# Side-chain replacements in a nanobody designed against a VapC45 PIN-like protein

The target was a VapC45 PIN-like domain-containing protein from Enterobacterales.

Target sequence: MSLDTADFPLVWMRRNGRDTQAELAEFSALLARAEPFVLMTDRSVGDEGEEHDRDARTQVALWKRDNRAALKRWAKGMIMLEPDDAKRVAAEAFAEYGAKFWGYPILVAADEAAGRMLALTLLSK

The site combined a largely hydrophobic surface, formed by helices and strands, with a loop rich in glycine and acidic residues. The binder was a nanobody of 115 residues.

Starting binder sequence: QLQLVESGGGLVQAGGSMRLSCAASRNIIGYAIGWHRQAPGKQRELVAKILATYPEYADSVKGRFTISRDNTKNTVYLQMNSLKVEDTAVYYCAAAFWLFGWDYWGQGTQVTVSS

Structure prediction before any mutation:
């Protein structure tokens, strides 16, 4: 997964086969911009074909502890795109848990247009 | 660290049933849990995963396999019915935290389906 900043302040999480440490390094670079942003993704949790990495949760938890102030200040939220109605209900439940873990809102939208509207709302806070 | 231990594999006749278990060392809320399999000479493939309460299946096992979880035991199950010889493989339980990849793996349990 890589972070695509071409549409900043909307930052797309794109698939690229990276490990957890490489992804966290990209996250750190994003936070270092010191500008508000919203993450966008159309990926499902546990998609087939992702690279494997040991201890991802521990690596993320340690990184999050070290970056908590920057996350709170600059990460305005995340939008997950899920067009399938049944999957969207499950994604919303998962997003609620993820929001508690990350400390920013995580919202689910049926399509990109709706997702962009939600992202602009989060950025306007 | 999250640890996963599979059990329940063995030898079964074609058309039979088998239930695999995946015991987690801690709470697995916030993880997708998946069953993967690897047959000799083939790439490992995801056969079933569960996110919260929503299951998904590979086309090759839809209608025959059922994934479920028991939160009181931190355990995920794979019920395999109408087994075929081509289901013969080592089955692995894996966990993916949030939007990261399958980072945690069990050692695997062998399932052998005889004709």
């Amino acid at each position: 997964m890589s972070l695509d900043t071409a549409d900043f302040p909307l930052v797309w999480m794109r698939r690229n086969g990276r490990d957890t440490q490489a992804e966290l390094a990209e996250f750190s670079a994003l936070l270092a911009r010191a500008e508000p942003f919203v993450l966008m993704t159309d990926r499902s949790v546990g998609d087939e074909g992702e690279e494997h990495d040991r201890d991802a949760r521990t690596q993320v938890a340690l990184w999050k502890r070290d970056n908590r102030a920057a996350l709170k200040r600059w990460a305005k939220g995340m939008i997950m795109l899920e067009p399938d109605d049944a999957k969207r209900v499950a994604a919303e439940a998962f997003a609620e848990y993820g929001a508690k873990f990350w400390g920013y809102p995580i919202l689910v939208a049926a399509d990109e247009a709706a997702g962009r509207m939600l992202a602009l709302t989060l950025l306007s806070k | 660290q999250l640890q996963l231990v599979e059990s329940g594999g063995g030898l079964v006749q074609a058309g039979g049933s088998m239930r695999l278990s995946c015991a987690a060392s801690r709470n697995i809320i916030g993880y997708a849990i998946g069953w993967h399999r690897q047959a000799p000479g083939k790439q490992r493939e995801l056969v079933a995963k569960i996110l919260a309460t929503y299951p998904e299946y590979a086309d090759s096992v839809k209608g025959r396999f059922t994934i479920s979880r028991d939160n009181t035991k931190n355990t995920v199950y794979l019920q395999m019915n109408s087994l075929k010889v081509e289901d013969t493989a080592v089955y692995y339980c894996a966990a993916a935290f949030w939007l990261f990849g399958w980072d945690y793996w069990g050692q695997g349990t062998q399932v052998t389906v005889s004709s």

All structures and effects on binding described here came from computational prediction, not from laboratory measurement. Each variant was made from, and compared with, the best design at that point, termed the reference. Replacements were always in the binder, and numbering runs sequentially along each chain, not by an antibody scheme.

## 1. W98->F

W98->F was predicted to stabilize the complex. The CDR3 tryptophan had occupied a hydrophobic pocket lined by target M78, M80, F94, A95, G98, W102 and I106, and phenylalanine reached all of these except A95. Binder F97 also gained contact with target Y97, while binder L46 left target E48. The smaller ring may have fitted the pocket more comfortably. This variant became the reference.

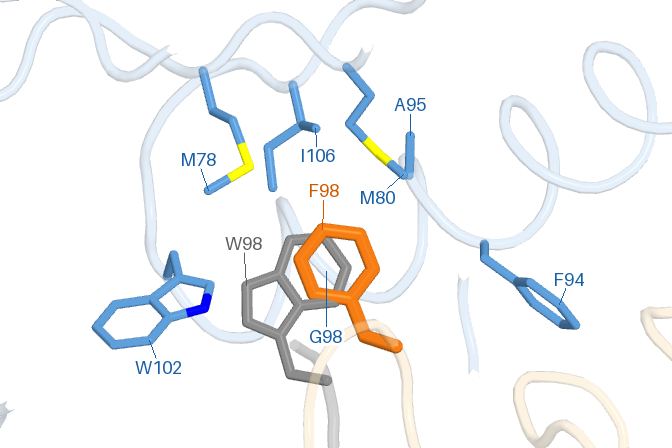
W98->F among target M78, M80, F94 and W102, with the old side chain in gray, the new one in orange and target residues in blue. These views use one predicted model apiece and draw its polar contacts as dashes; the text goes by what most predictions agree on, which may be fewer bonds.

## 2. D103->Y

For the D103->Y variant, binding was expected to be weaker than for the reference. The CDR3 aspartate had only grazed the target around H52 to R57, whereas tyrosine rested against target H52 and A56. Binder W102 gained a backbone hydrogen bond with target E50 and binder Y104 met target R57, but binder L51 lost target V45. Accommodating the ring may have disturbed packing elsewhere. D103 was retained.

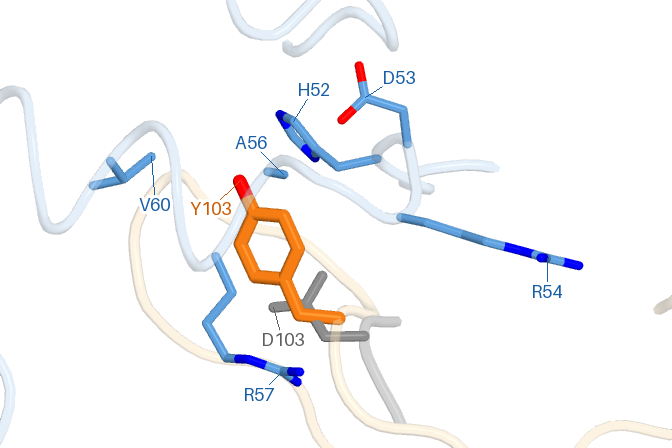
D103->Y beside target H52, D53, A56 and R57.

## 3. I29->R

Within CDR1, I29->R increased the predicted affinity for the target. Isoleucine and arginine both lay against target Y97, and no new salt bridge appeared, so the contacts did not explain the gain. A positive charge might have suited the acidic character of the site. R29 was carried forward with F98.

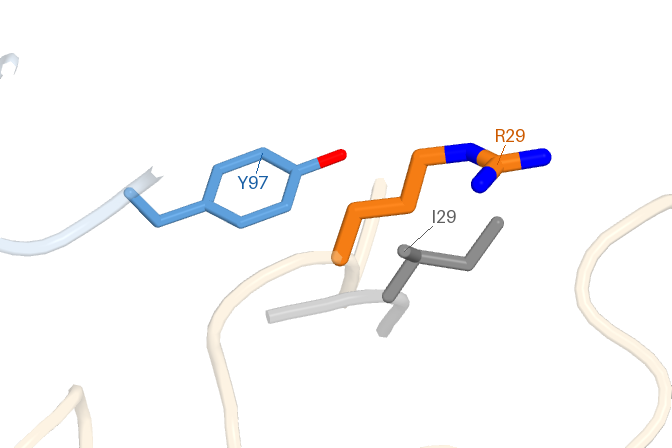
I29->R next to target Y97.

## 4. Y54->Q

Under Y54->Q, modelled binding was worse. The CDR2 tyrosine had covered A86 and K87 on a target helix, while glutamine contacted target A86 and A90 instead. An aromatic ring offers a flat face to the aliphatic stem of a lysine, which the flexible amide probably could not match. The reference was unchanged.

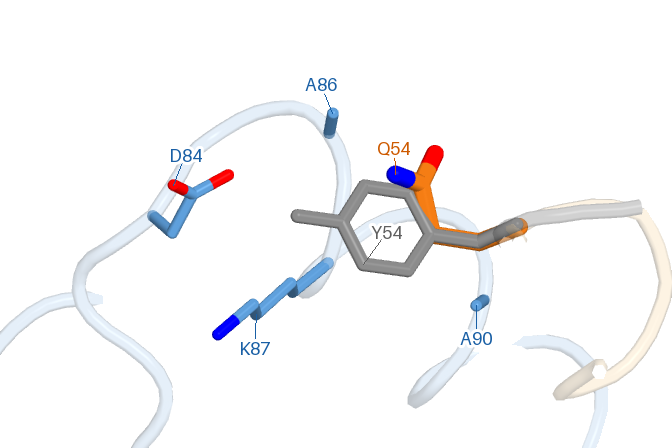
Y54->Q near target D84, A86, K87 and A90.

## 5. F98->W

When F98->W was made, predicted binding fell sharply. Tryptophan kept the pocket contacts of phenylalanine and again reached target A95, and binder L51 gained target A90. Touching more of the target therefore did not imply a better fit. The direction agreed with variant 1, although the contacts did not show why the difference was larger with binder R29 present. F98 stayed.

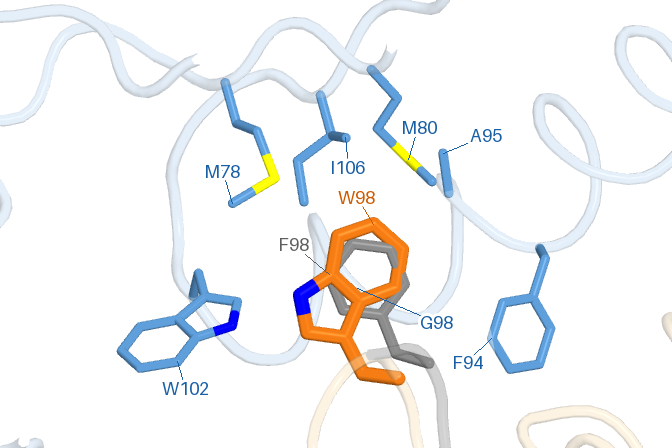
F98->W among target M78, M80, F94, A95 and W102.

## 6. E56->D and G101->A

With E56->D and G101->A together, computed binding strength was lower than for the reference. In CDR2, E56 had formed a salt bridge with target K87, which the shorter aspartate scarcely reached. In CDR3, G101 had only skimmed target E51 and H52, and alanine made firmer contact with E51. The lost salt bridge was a plausible cause, but neither replacement was tested alone. Both were set aside.

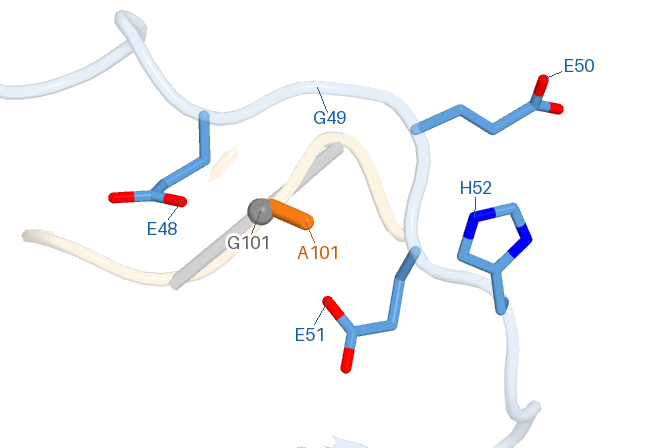
G101->A beside target E48, G49, E50, E51 and H52.

## 7. Y54->W

Y54->W was predicted to destabilize the complex. Tryptophan lay against target A86 and K87 just as tyrosine had, so the contacts gave no clear reason. Taken with the glutamine result, this suggested that the helix surface preferred a six-membered aromatic ring and had no use for extra bulk. The replacement was not adopted.

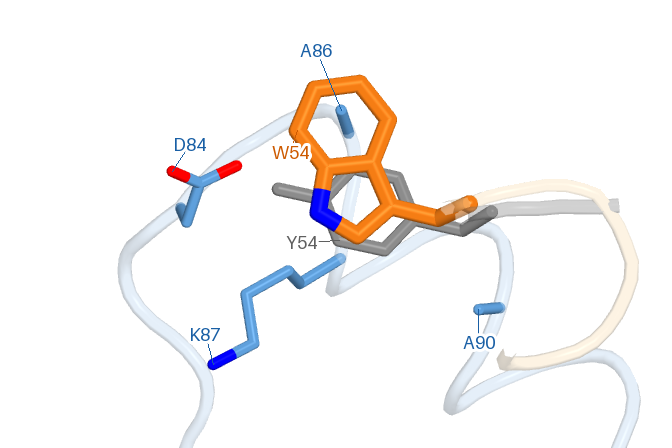
Y54->W near target D84, A86, K87 and A90.

## 8. G30->P and Y54->F

For the variant combining G30->P and Y54->F, binding was expected to be stronger than for the reference. In CDR1, G30 had made only glancing contact with target F94 and Y97. Proline settled against Y97, taking over that contact from binder R29, and may also have stiffened the loop. Binder F54 preserved the contacts with target A86 and K87 without the hydroxyl. The gain could not be assigned to either replacement, and both entered the reference.

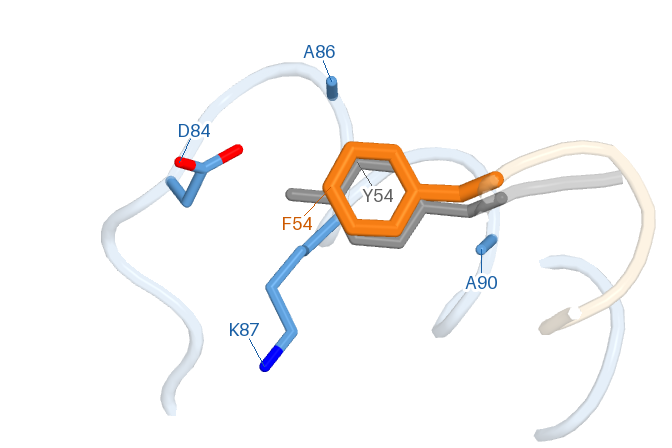
Y54->F near target D84, A86, K87 and A90.

## 9. D103->Q

Within CDR3, D103->Q did not appreciably alter the predicted affinity. In the current reference, the aspartate lay against the like-charged target E51, whereas glutamine hydrogen-bonded to the backbone of target D53. Binder R44 gained a salt bridge with target E51, and hydrogen bonds formed to target D47 and E48, but binder A52 lost target A90. These rearrangements brought no net benefit, and D103 was kept.

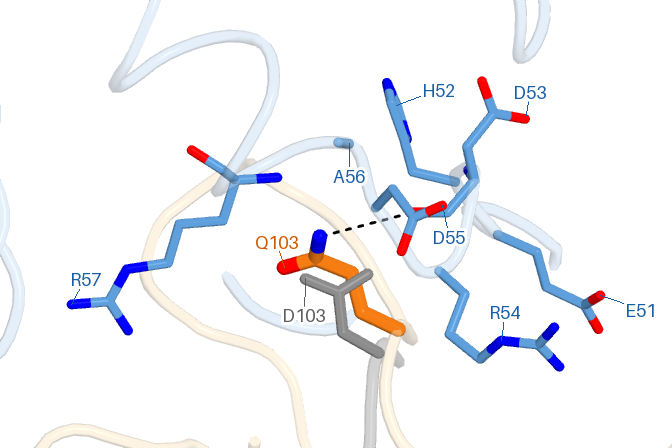
D103->Q alongside target E51, H52, D53 and R57.

## 10. K49->N and F98->E

Under K49->N and F98->E, predicted binding was far worse, and the binder could not be placed reliably on the target. In the reference, K49 of CDR2 formed a salt bridge with target D47 and a hydrogen bond to the backbone of target G46, while binder F98 filled the hydrophobic pocket. Asparagine lacks the charge and reach of lysine, and burying glutamate among nonpolar groups is costly, so either change could have been responsible. Neither was kept.

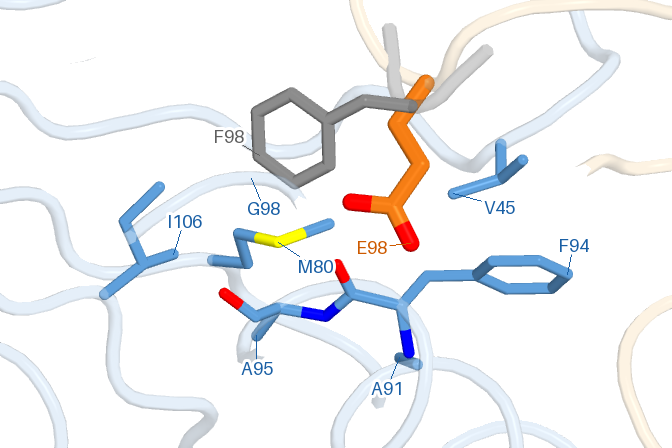
F98->E, with the variant superimposed on the earlier design's pose, among target V45, M80, F94 and I106.

## 11. K49->L

When K49->L was made alone, predicted binding dropped steeply. No dependable pose emerged, so the contacts of leucine were unknown. Its nonpolar side chain could supply neither the salt bridge to target D47 nor the hydrogen bond to target G46, which suggested that the lysine anchored the binder to the acidic loop. K49 was retained.

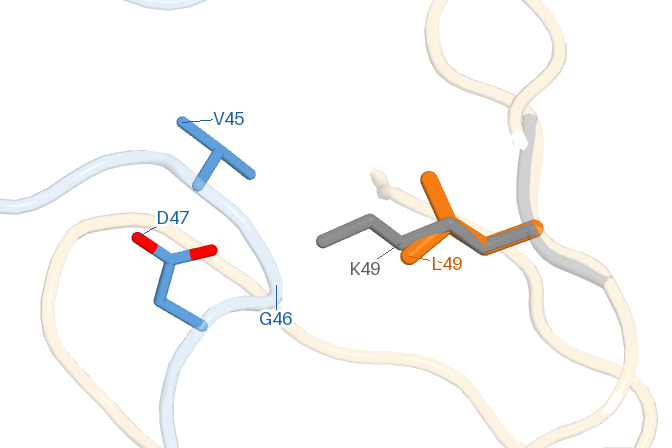
K49->L, with the variant superimposed on the earlier design's pose, beside target V45, G46 and D47.

## 12. K49->L and F100->W

With K49->L and F100->W, computed binding strength was far lower than for the reference. F100 of CDR3 had nestled against target R57, V60 and F101, but the new complex was too uncertain for contacts to be assigned. Because K49->L alone had been enough for a large loss, the result showed only that tryptophan did not rescue it. The reference stood.

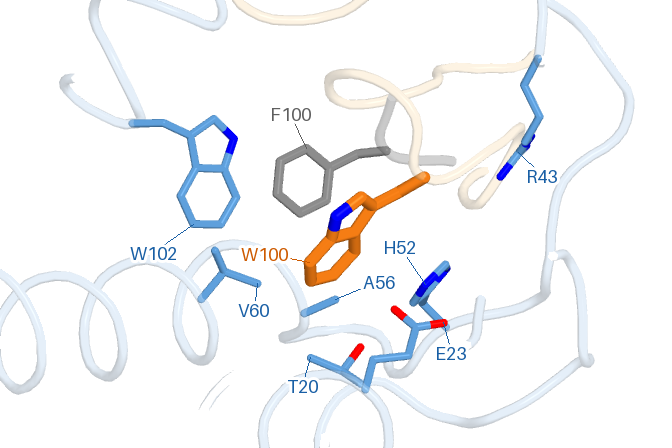
F100->W with target R43, H52, A56, V60 and W102.

## 13. F98->Y

F98->Y was predicted to destabilize the complex severely. Tyrosine kept target M80 and F94 and gained V45, but lost M78, G98, W102 and I106. The neighbouring binder L99 also lost target R43 and V45, and new contacts elsewhere, including a salt bridge from binder R44 to target E51, did not compensate. The pocket probably could not accommodate the polar hydroxyl without displacing the ring. F98 was retained.

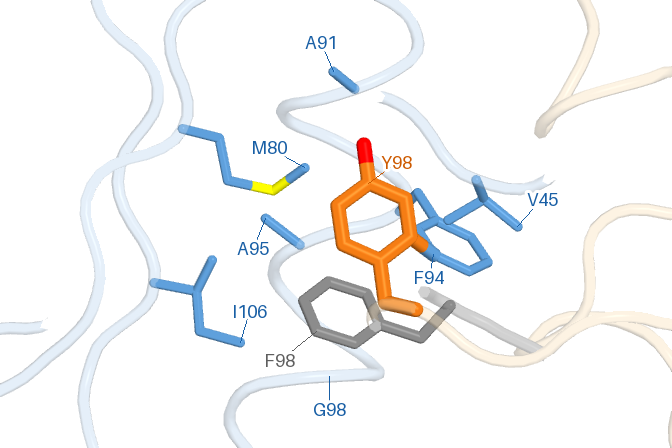
F98->Y among target V45, M80, F94, G98 and I106.

## 14. L99->I

For the L99->I variant, binding was expected to be much weaker than for the reference. The CDR3 leucine had contacted target R43, S44, V45 and M78, and its backbone had hydrogen-bonded to R43. Isoleucine lost that bond and met only target M13 and M78. Since the two residues are similar in size and hydrophobicity, branching next to the backbone was the likely problem. L99 stayed.

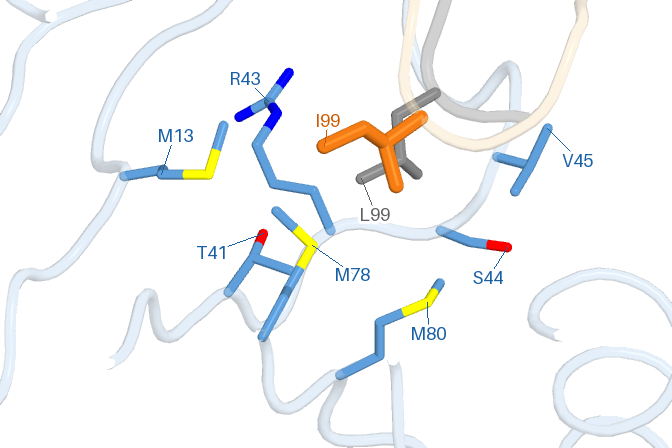
L99->I among target M13, R43, S44, V45 and M78.

## 15. L51->V

Within CDR2, L51->V decreased the predicted affinity. Valine retained the contacts of leucine with target V45 and F94 and added target A90, so no lost partner explained the decline. The shorter side chain may have filled the space between the target's loop and helix less snugly. The variant was not carried forward.

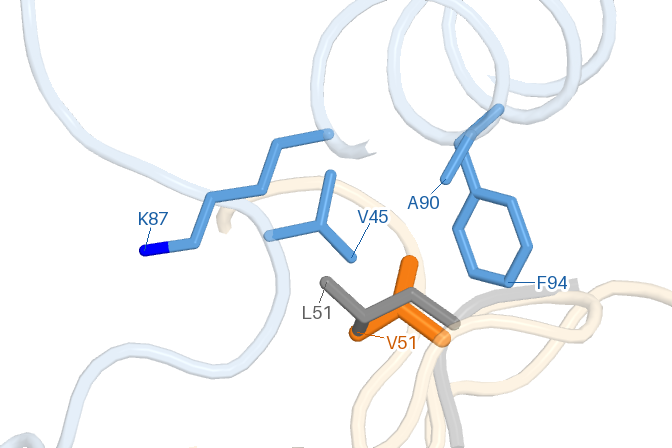
L51->V near target V45, K87, A90 and F94.

## 16. Y31->A

Under Y31->A, modelled binding was far worse. The CDR1 tyrosine had only brushed target R57 and F94, and alanine made no consistent contact, yet the binder shifted on the target. Binder F97 lost target R57 and F101, while binder F98 moved onto them and away from target M78. The tyrosine may thus have acted mainly as a support for CDR3. Y31 was kept.

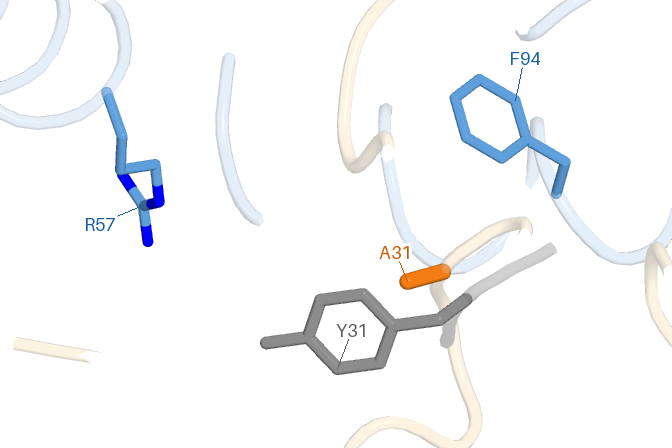
Y31->A near target R57 and F94.

## 17. W102->S

When W102->S was made in CDR3, predicted binding went down markedly. The tryptophan had stretched along target G46, G49 and E50, with a hydrogen bond between its backbone and that of target E51. Serine made only faint contact with target H52, D53 and A56. The binder moved, and despite some new contacts, its K49 lost the hydrogen bond to target G46 and its F100 left target R57. The broad indole probably steadied the target loop. The reference kept its tryptophan.

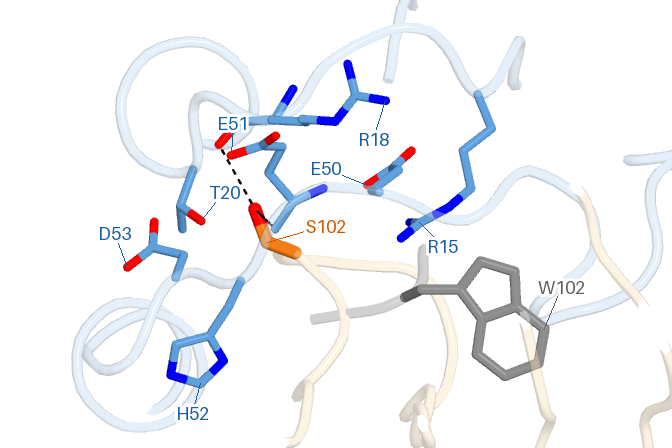
W102->S, with the old binder superimposed on the new pose, near target E50, E51, H52 and D53.

## 18. R29->A and F54->Y

With R29->A and F54->Y, computed binding strength was about level with the reference. Arginine and alanine both made only marginal contact with target F94 and Y97, and either ring at binder position 54 covered target A86 and K87. This hinted that proline had mattered more in variant 8, although opposing effects of the present replacements could have cancelled. The reference was unchanged.

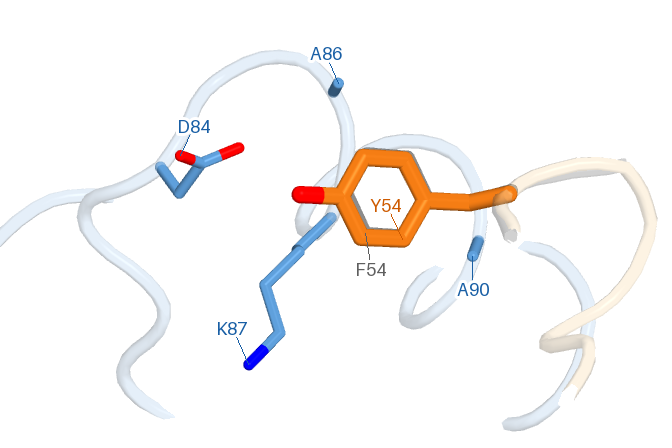
F54->Y near target D84, A86, K87 and A90.

## Final design and preferences of the target

The best design overall was variant 8, which carried I29->R, G30->P, Y54->F and W98->F. It was predicted to bind far better than the starting design, and its interface was modelled with confidence.

Final binder sequence: QLQLVESGGGLVQAGGSMRLSCAASRNIRPYAIGWHRQAPGKQRELVAKILATFPEYADSVKGRFTISRDNTKNTVYLQMNSLKVEDTAVYYCAAAFFLFGWDYWGQGTQVTVSS

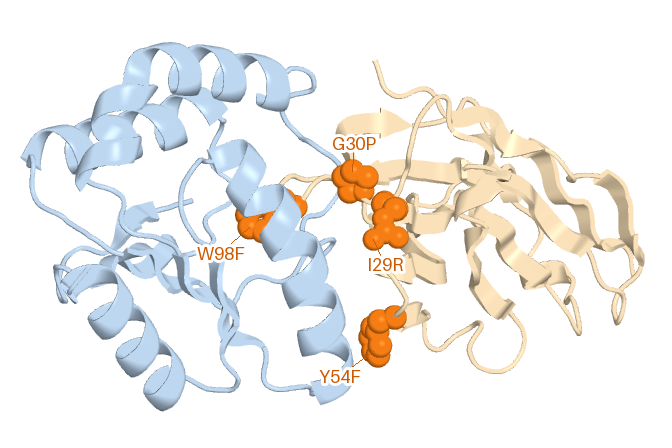
The whole final complex, with the target in pale blue, the binder in pale orange and the side chains that differ from the start as orange spheres.

The predictions favored a closely fitted hydrophobic core in CDR3. Phenylalanine at binder position 98 best suited the pocket around target M78, M80 and F94, with leucine at binder position 99 reaching toward target R43 and V45. Binder F97 and F100 flanked this core, although neither was varied alone. At the target's acidic loop, the predictions favored lysine at binder position 49, paired with target D47, and a broad tryptophan at binder position 102.

Around this core, the preferred binder residues were tyrosine at 31, leucine at 51 and phenylalanine or tyrosine at 54. Proline at 30 and a glutamate at 56 long enough to reach target K87 were supported only by paired replacements. Arginine at 29 helped when introduced but appeared dispensable later, and position 103 accepted glutamine as readily as aspartate.

The predictions disfavored extra bulk or polarity at binder position 98, beta-branched residues at 51 and 99, tryptophan or glutamine at 54 and tyrosine at 103. They also weighed heavily against removing the lysine at 49 or the rings at 31 and 102, even where, as at 31, the side chain hardly met the target.